# Designing a minibinder against the flagellar basal-body rod protein FlgC

FlgC target: MSTFDVLRISGSGLYANRKWMDAVSDNLANINTATSTDQAAFQERMIVVQAADYGSGQGGVQVAGAQFGSAEGRLVYEPENALADADGYVRYPDIDMGDQMTQLIQAQRSYQANLSSIDRATTAYRAALQLGKG

Starting binder: DPEFRELAEALLAAILLVLYLSLEDDDDDDDREYYKEKAKKILRNMESYFLEQYPDGDDNPEVREEFKEMMKLIQ

Backbone model:
């Protein structure tokens, strides 16, 4: 496998991981974003990923698609909330914090793995260029 | 079952990842502030979640120190 192939494969994995991390970070930032009951809840950003193995034993994921979660969310009784309706209910996103934290850890670890591969390939390429100057 | 250290590791990973992404792709000050506010929001939401899991967390100096350190990363 050439150095250029490693950079191409690892670069595509970084793009998928960044999209995945963007989705999870949006979900985490908005997991407690309340709306009035006549408005839609913040919908979970759900990135459909699949395993990717482009050689060298590297694990990774790639984006297969994107989906949005429930707009109904969850109704929560919070009559003290300024957004509460006449019955005392507020609409919250239907997003599970534990699931999002698990995804974040997985995405961060996969991202660091791809960065290490790119850094190694870049270092080898620069070393080859210096030898060629000789 | 959830452990404080596991949650703290997830919180740190989230903050560092958001900050890392904001610094790598863009030198625009507006984008940097956007990701900074996003990280603060994530941290507050995770803190609220943690305190629901561990109601005595406010009396635990280790918990308070962890969130304090994380907030410093985004100030």
């Amino acid at each position: 496998m050439s150095t250029f192939d490693v950079l191409r494969i690892s670069g595509s994995g970084l793009y998928a991981n960044r999209k995945w991390m963007d989705a999870v970070s949006d979900n985490l930032a908005n997991i407690n974003t309340a709306t009035s009951t006549d408005q839609a809840a913040f919908q979970e950003r759900m990135i459909v990923v699949q395993a990717a193995d482009y050689g060298s034993g590297q694990g990774g994921v790639q984006v297969a698609g994107a989906q949005f979660g429930s707009a109904e969310g969850r109704l929560v009784y919070e009559p003290e909330n300024a957004l509460a309706d006449a019955d005392g209910y507020v609409r919250y996103p239907d997003i599970d914090m534990g699931d999002q934290m698990t995804q974040l850890i997985q995405a961060q670890r996969s991202y660091q793995a791809n960065l290490s591969s790119i850094d190694r390939a870049t270092t080898a390429y620069r070393a080859a260029l210096q030898l060629g100057k000789g | 079952d959830p452990e404080f250290r596991e949650l703290a590791e997830a919180l740190l990973a989230a903050i560092l990842l958001v900050l890392y992404l904001s610094l790598e792709d863009d030198d625009d000050d507006d984008d940097r502030e956007y990701y900074k506010e996003k990280a603060k929001k994530i941290l507050r939401n995770m803190e609220s979640y943690f305190l629901e899991q561990y109601p005595d967390g406010d009396d635990n100096p280790e918990v308070r120190e962890e969130f304090k350190e994380m907030m410093k990363l985004i100030q």

All structures and binding effects described here come from computed models of the complex and their ranking, not from measurements.

## The two binder helices

How do the binder mutations L21→Y, I42→V, N45→L and Y49→H compare with the template, the best design so far? They are predicted to impair binding. In the template, helix 1 rests L21 on target R18, while helix 2 lays I42 on target S25, L28 and A29 and Y49 on target M97 and M101. Leucine cannot make N45's side-chain hydrogen bonds, but the variant has no reliable pose, so the cause stays open.

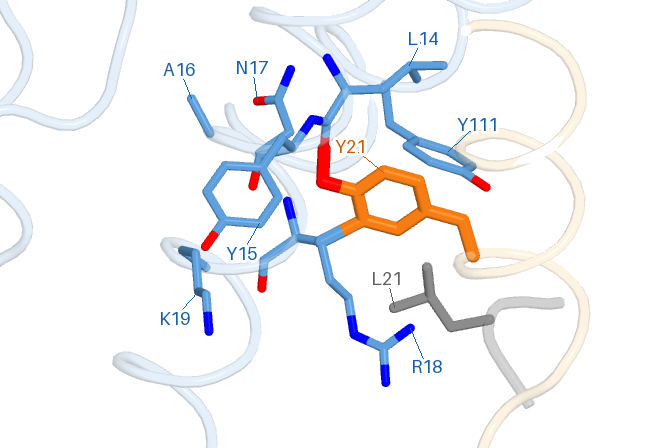
L21→Y near target R18 and Y111, with the old side chain gray, the new one orange and target residues blue. Dashes in these pictures mark polar contacts in a single prediction; the description keeps to bonds found in a majority of the models.

What follows from A14→T and Y49→R? The result is a predicted loss, with no dependable placement of the binder. Small A14 lies against target L104, where branched threonine may fit poorly. Arginine would bring charge to the methionines that Y49 covers.

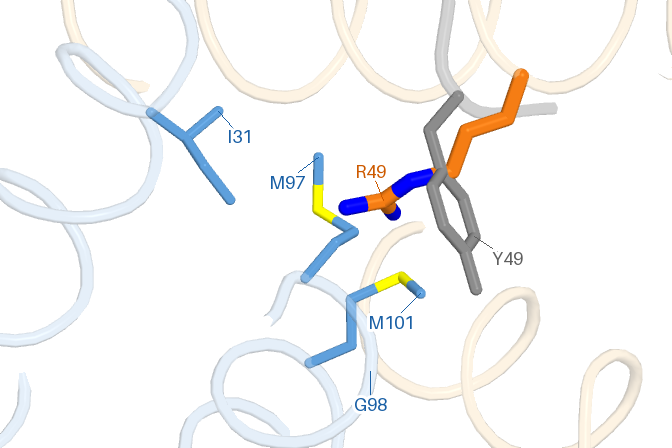
Y49→R overlaid on the template's pose, near target M97 and M101.

How does a variant with E24→L and K41→N fare? It scores about level with the template and is not kept. Binder position 24 gives up a hydrogen bond to target Y111 and only grazes target R18, while N41 touches target A29 as lysine did. Neither original side chain seems essential here.

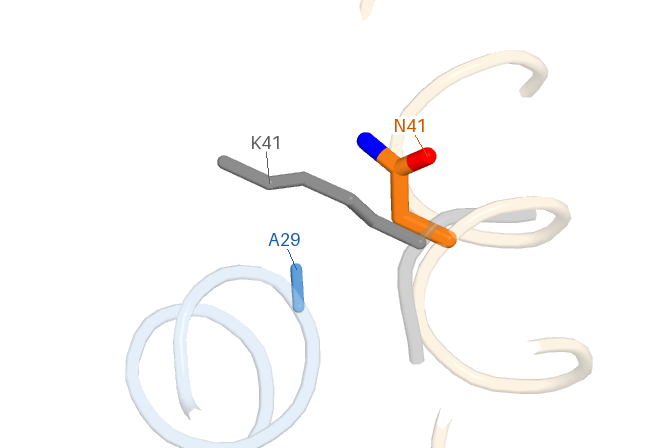
K41→N beside target A29, with the old binder overlaid on the new pose.

What about A14→V with N45→K? This variant scores below the template, and its pose is uncertain. Binder N45 hydrogen-bonds to target N32 and the backbone of target L28 and A29, and lies against target I31. Lysine may be too long for that arrangement, and valine adds bulk facing target L104.

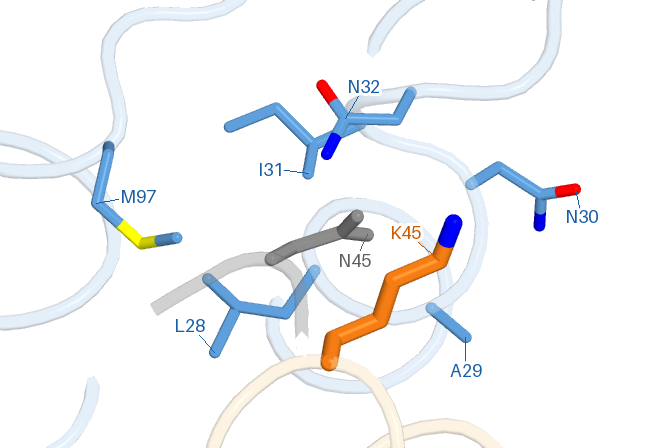
N45→K among target L28, A29, I31 and N32.

What is the effect of E24→P, K41→A, N45→Q and Y49→F? They bring a predicted loss. Proline could distort the end of helix 1, alanine shortens the reach toward target A29, glutamine moves the hydrogen-bonding amide outward, and phenylalanine drops a hydroxyl. Without a trustworthy pose, these effects cannot be separated.

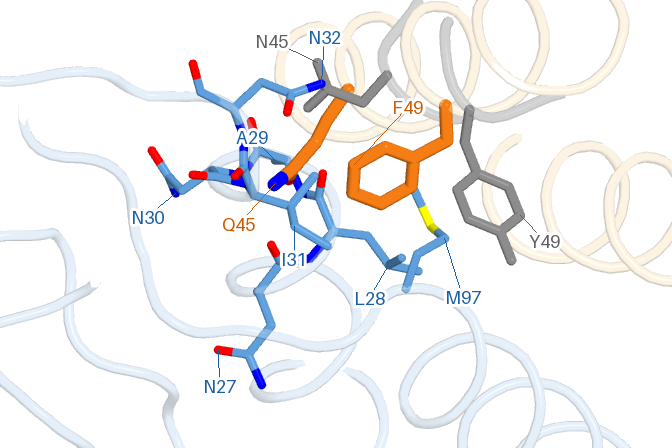
N45→Q and Y49→F overlaid on the template's pose, near target L28, N32 and M97.

## Around target R18 to A29

Where do A14→S, D25→E, K41→E and I42→N leave the design? It scores below the template and finds no convincing pose. Binder D25 has no steady contact to lose. I42, however, covers target L28 and A29, a nonpolar surface that probably suits asparagine less well.

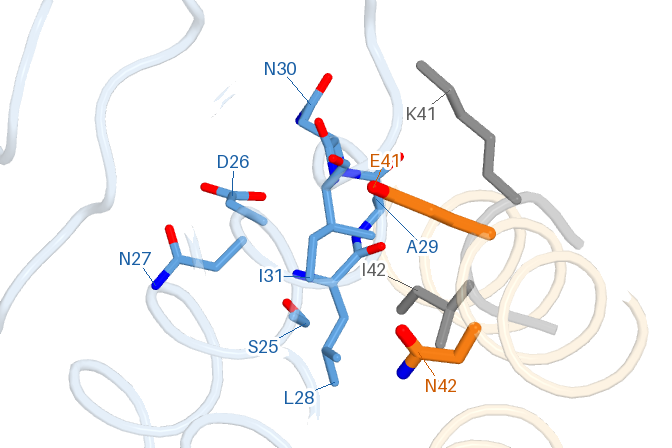
I42→N and K41→E overlaid on the template's pose, near target S25, L28 and A29.

What happens with L17→I, L21→E, E24→D and K41→E? The set is predicted to impair binding. Binder L17 and L21 normally lean on target M21 and R18. Glutamate might seem a natural partner for that arginine, but it sacrifices leucine's nonpolar surface, and the model offers no reliable pose to show a salt bridge forming.

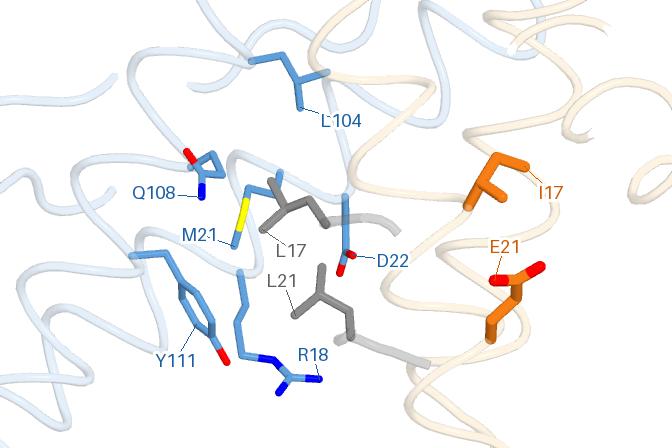
L17→I and L21→E overlaid on the template's pose, near target R18 and M21.

How do E24→S, Y34→F, K38→E and Y49→F perform together? They give a predicted loss, with the binder's position unresolved. Y34 has no steady contact, but K38 on helix 2 hydrogen-bonds to target S25 and forms a salt bridge with target D26. Reversing its charge plausibly turns attraction into repulsion.

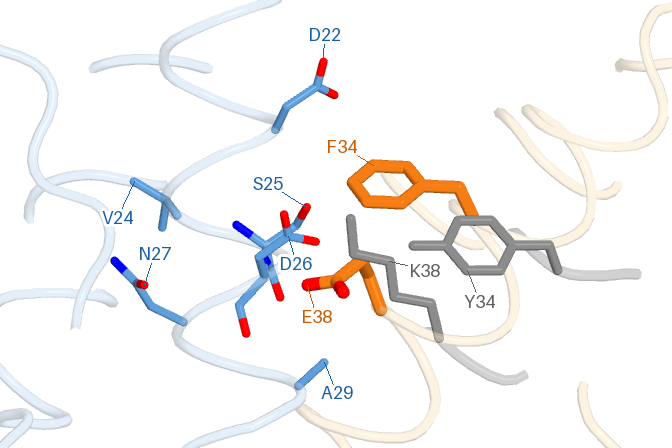
K38→E and Y34→F overlaid on the template's pose, near target S25 and D26.

What comes of L7→V and L17→W on helix 1? Predicted binding is essentially unchanged, so the template stays. Tryptophan keeps the contact with target M21, reaches target R18 and Y111, and hydrogen-bonds to target D22. V7 loses leucine's contact with target M101, so the two changes may offset each other.

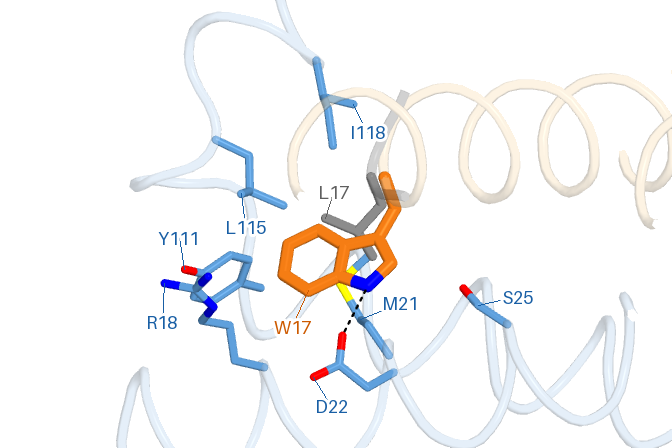
L17→W among target R18, M21, D22 and Y111, with the old binder overlaid on the new pose.

What do L17→V, K38→A, I42→L and M46→E do? They are predicted to impair binding, and no clear pose emerges. Alanine cannot pair with target D26, valine has less reach toward target M21, and glutamate puts charge where M46 meets target M97 and M101. Any of these could contribute.

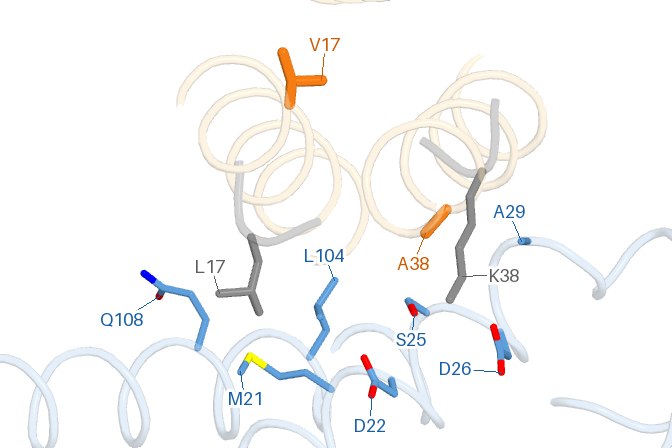
K38→A and L17→V overlaid on the template's pose, near target M21, S25 and D26.

How does the pair L17→T and N45→Q compare? It scores below the template, without a settled pose. Threonine offers target M21 less nonpolar surface. Glutamine keeps asparagine's amide but is one carbon longer, which may misalign the hydrogen bonds around target N32.

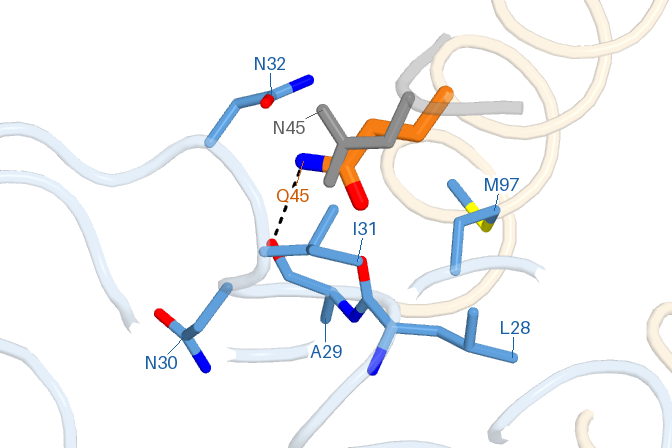
N45→Q beside target L28, A29 and N32.

## Along helix 1

What is the outcome of A10→E with S22→N? It is a large predicted gain, and this variant becomes the template. Binder E10 keeps alanine's contact with target I105, leaves target M101 and forms a salt bridge with target R109. N22 hydrogen-bonds to target R18, where serine had no steady contact.

The pose also shifts: binder L11 settles on target M101 and I105, A14 reaches target Q108, and Y20 leaves target Y111. Polar partners for both arginines probably help seat the helix, though neither mutation can take sole credit.

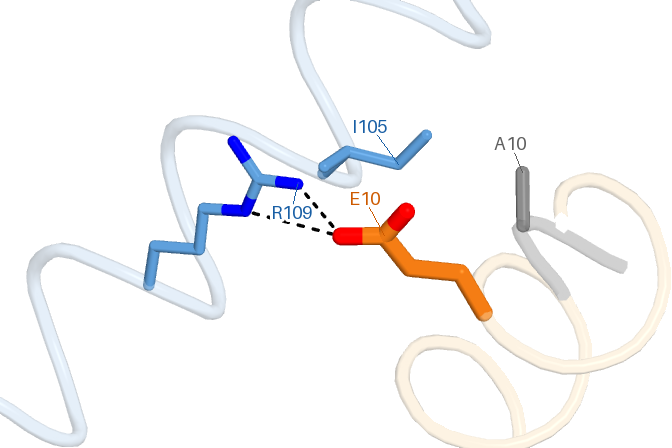
A10→E beside target I105 and R109, with the old binder overlaid on the new pose.

How do D1→N, L11→F, N22→S and D25→E fare on this template? They produce a predicted loss. Serine only brushes target R18, giving up N22's hydrogen bond, which may be part of the cost. F11 still covers target M101 and I105, E25 preserves the salt bridge D25 now makes with target R18, and position 1 stays uninvolved. Binder L17 also loses target Q108, and M46 loses target L28.

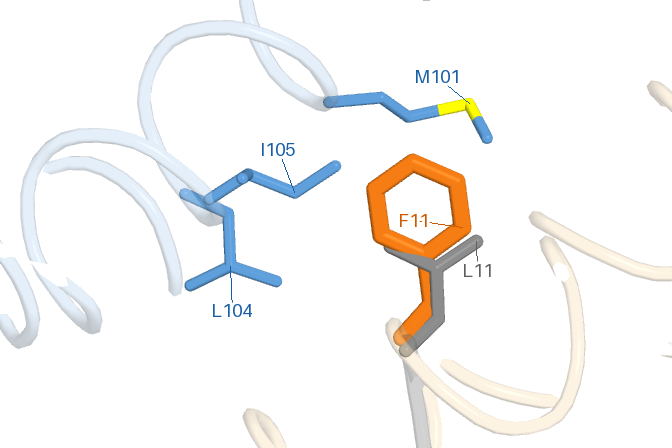
L11→F near target M101, L104 and I105, with the old binder overlaid on the new pose.

What results from L7→Q, L17→Y, K41→E and F50→V? The variant scores far below the template and cannot be placed reliably. Binder L17 now nestles among target M21, Q108 and Y111, and F50 covers target M101, which smaller valine may not reach. Tyrosine's bulk alone is a doubtful explanation, since tryptophan was accommodated at 17 in the earlier template.

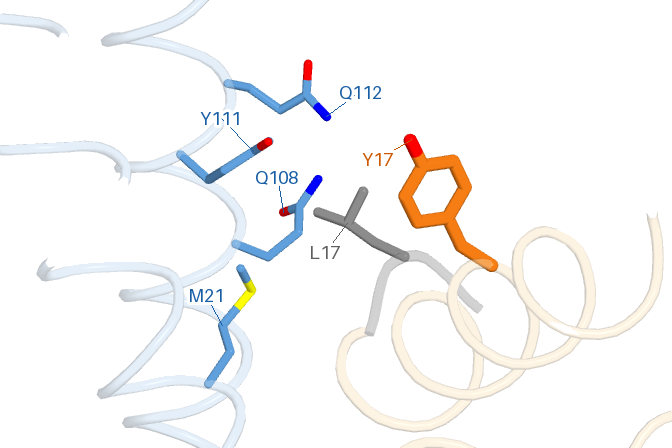
L17→Y overlaid on the template's pose, near target M21, Q108 and Y111.

## Helix 2 at target L28 to N32

What do N45→R and M46→Y do to the complex? They cause a large predicted loss and leave the pose in doubt. Arginine is much longer than the asparagine bonded to the target backbone. A rigid tyrosine ring may also fit less easily than flexible M46 against target L28 and M101.

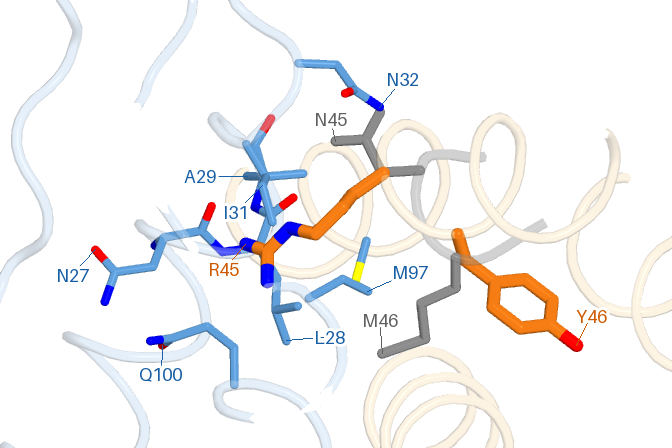
N45→R and M46→Y overlaid on the template's pose, near target L28, N32 and M97.

And I42→L with N45→E? These are predicted to impair binding severely, with no credible pose. Leucine reshapes the side chain facing target S25, L28 and A29. Charged glutamate lacks asparagine's amide hydrogens, so it cannot donate hydrogen bonds to backbone carbonyls.

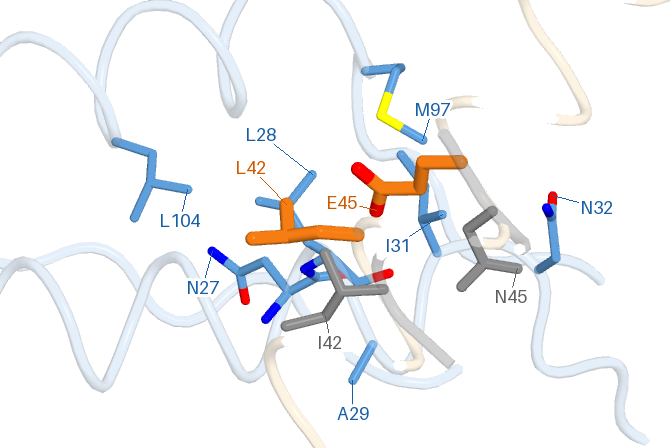
N45→E and I42→L overlaid on the template's pose, near target L28, A29 and N32.

## Around target R109, M21 and S25

How does E10→R with V18→A turn out? It scores far below the template. Binder R10 still touches target I105, but the salt bridge gives way to a positive charge beside positive target R109. Since A18 retains valine's contact with target M21, the charge reversal is the likelier cause.

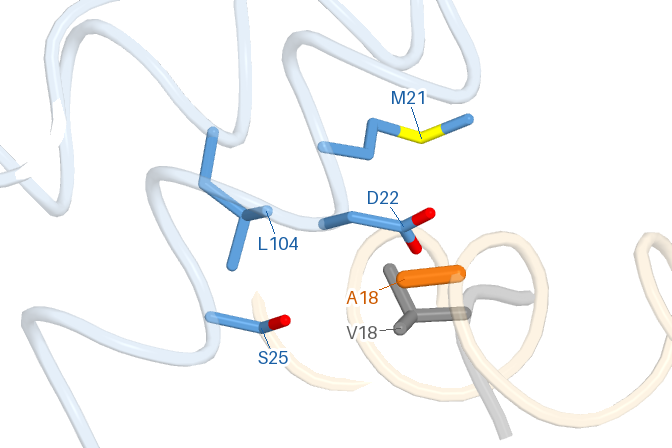
V18→A near target M21, D22 and S25.

What is the effect of E9→Q, A13→K, V18→E and K41→R? They are predicted to improve binding, and all four pass into the template. Binder E18 keeps target M21, extends to target D22 and S25, and hydrogen-bonds to S25, while K38 loses its own bond to that serine. R41 adds a hydrogen bond to the backbone of target A29.

Binder Q9 has no steady contact, and K13 only skims target Q108. The new bonds may therefore explain the gain, despite E18 lying near the like charge of target D22.

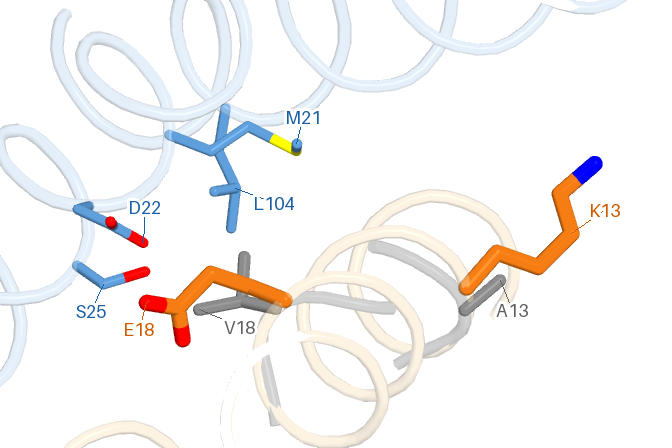
V18→E and A13→K with target M21, D22, S25 and L104.

What follows from L11→M, E18→A, D25→E and N45→S? The variant scores below the template. Binder M11 and E25 preserve their predecessors' contacts, but A18 retains only a faint touch on target S25. S45 keeps just the hydrogen bond to target L28's backbone, and M46 loses target L28 and M101. The shorter side chains probably leave the interface less well anchored.

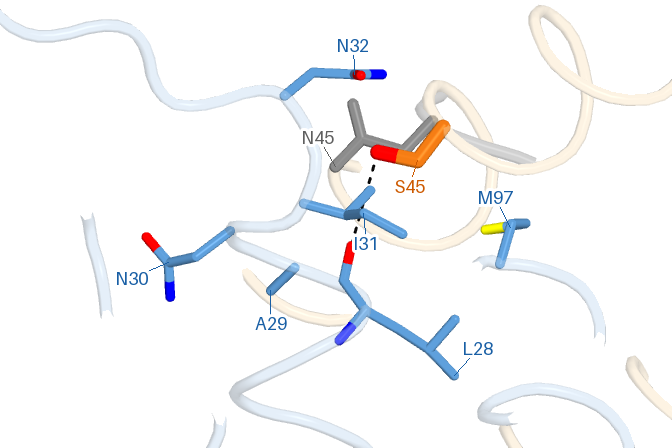
N45→S beside target L28, A29 and N32.

## What FlgC wants from a binder

The best design carries E9→Q, A10→E, A13→K, V18→E, S22→N and K41→R. It scores far above the start, with a confidently modelled interface.

Final binder: DPEFRELAQELLKAILLELYLNLEDDDDDDDREYYKEKAKRILRNMESYFLEQYPDGDDNPEVREEFKEMMKLIQ

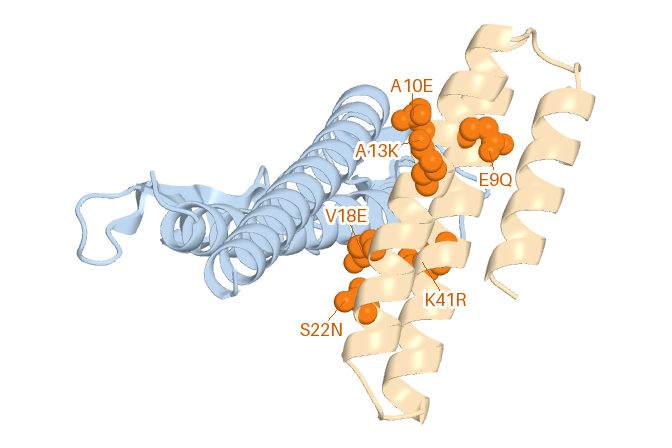
The final complex, with the target pale blue, the binder pale orange and side chains that differ from the start as orange spheres.

On binder helix 1, the predictions favor partners for the target's arginines: acidic E10 for R109, and amide N22 and acidic D25 for R18. Between them, nonpolar L11, small A14, L17 and L21 cover target M101, I105, L104, M21 and Y111, while E18 reaches target S25.

On helix 2, they favor positive K38 opposite target D26, R41 at the backbone of target A29, and I42 against target L28 and A29. N45 supplies a short amide for the L28 to N32 stretch, and every variant replacing it scores lower. M46, Y49 and F50 give the target's M97 and M101 patch large, mostly nonpolar partners.

The predictions argue against positive charge at binder position 10, negative charge at 38, replacing N45, branched side chains at 14, and charged or smaller residues against the methionine patch. Because every variant combines mutations, these preferences remain inferences about individual positions.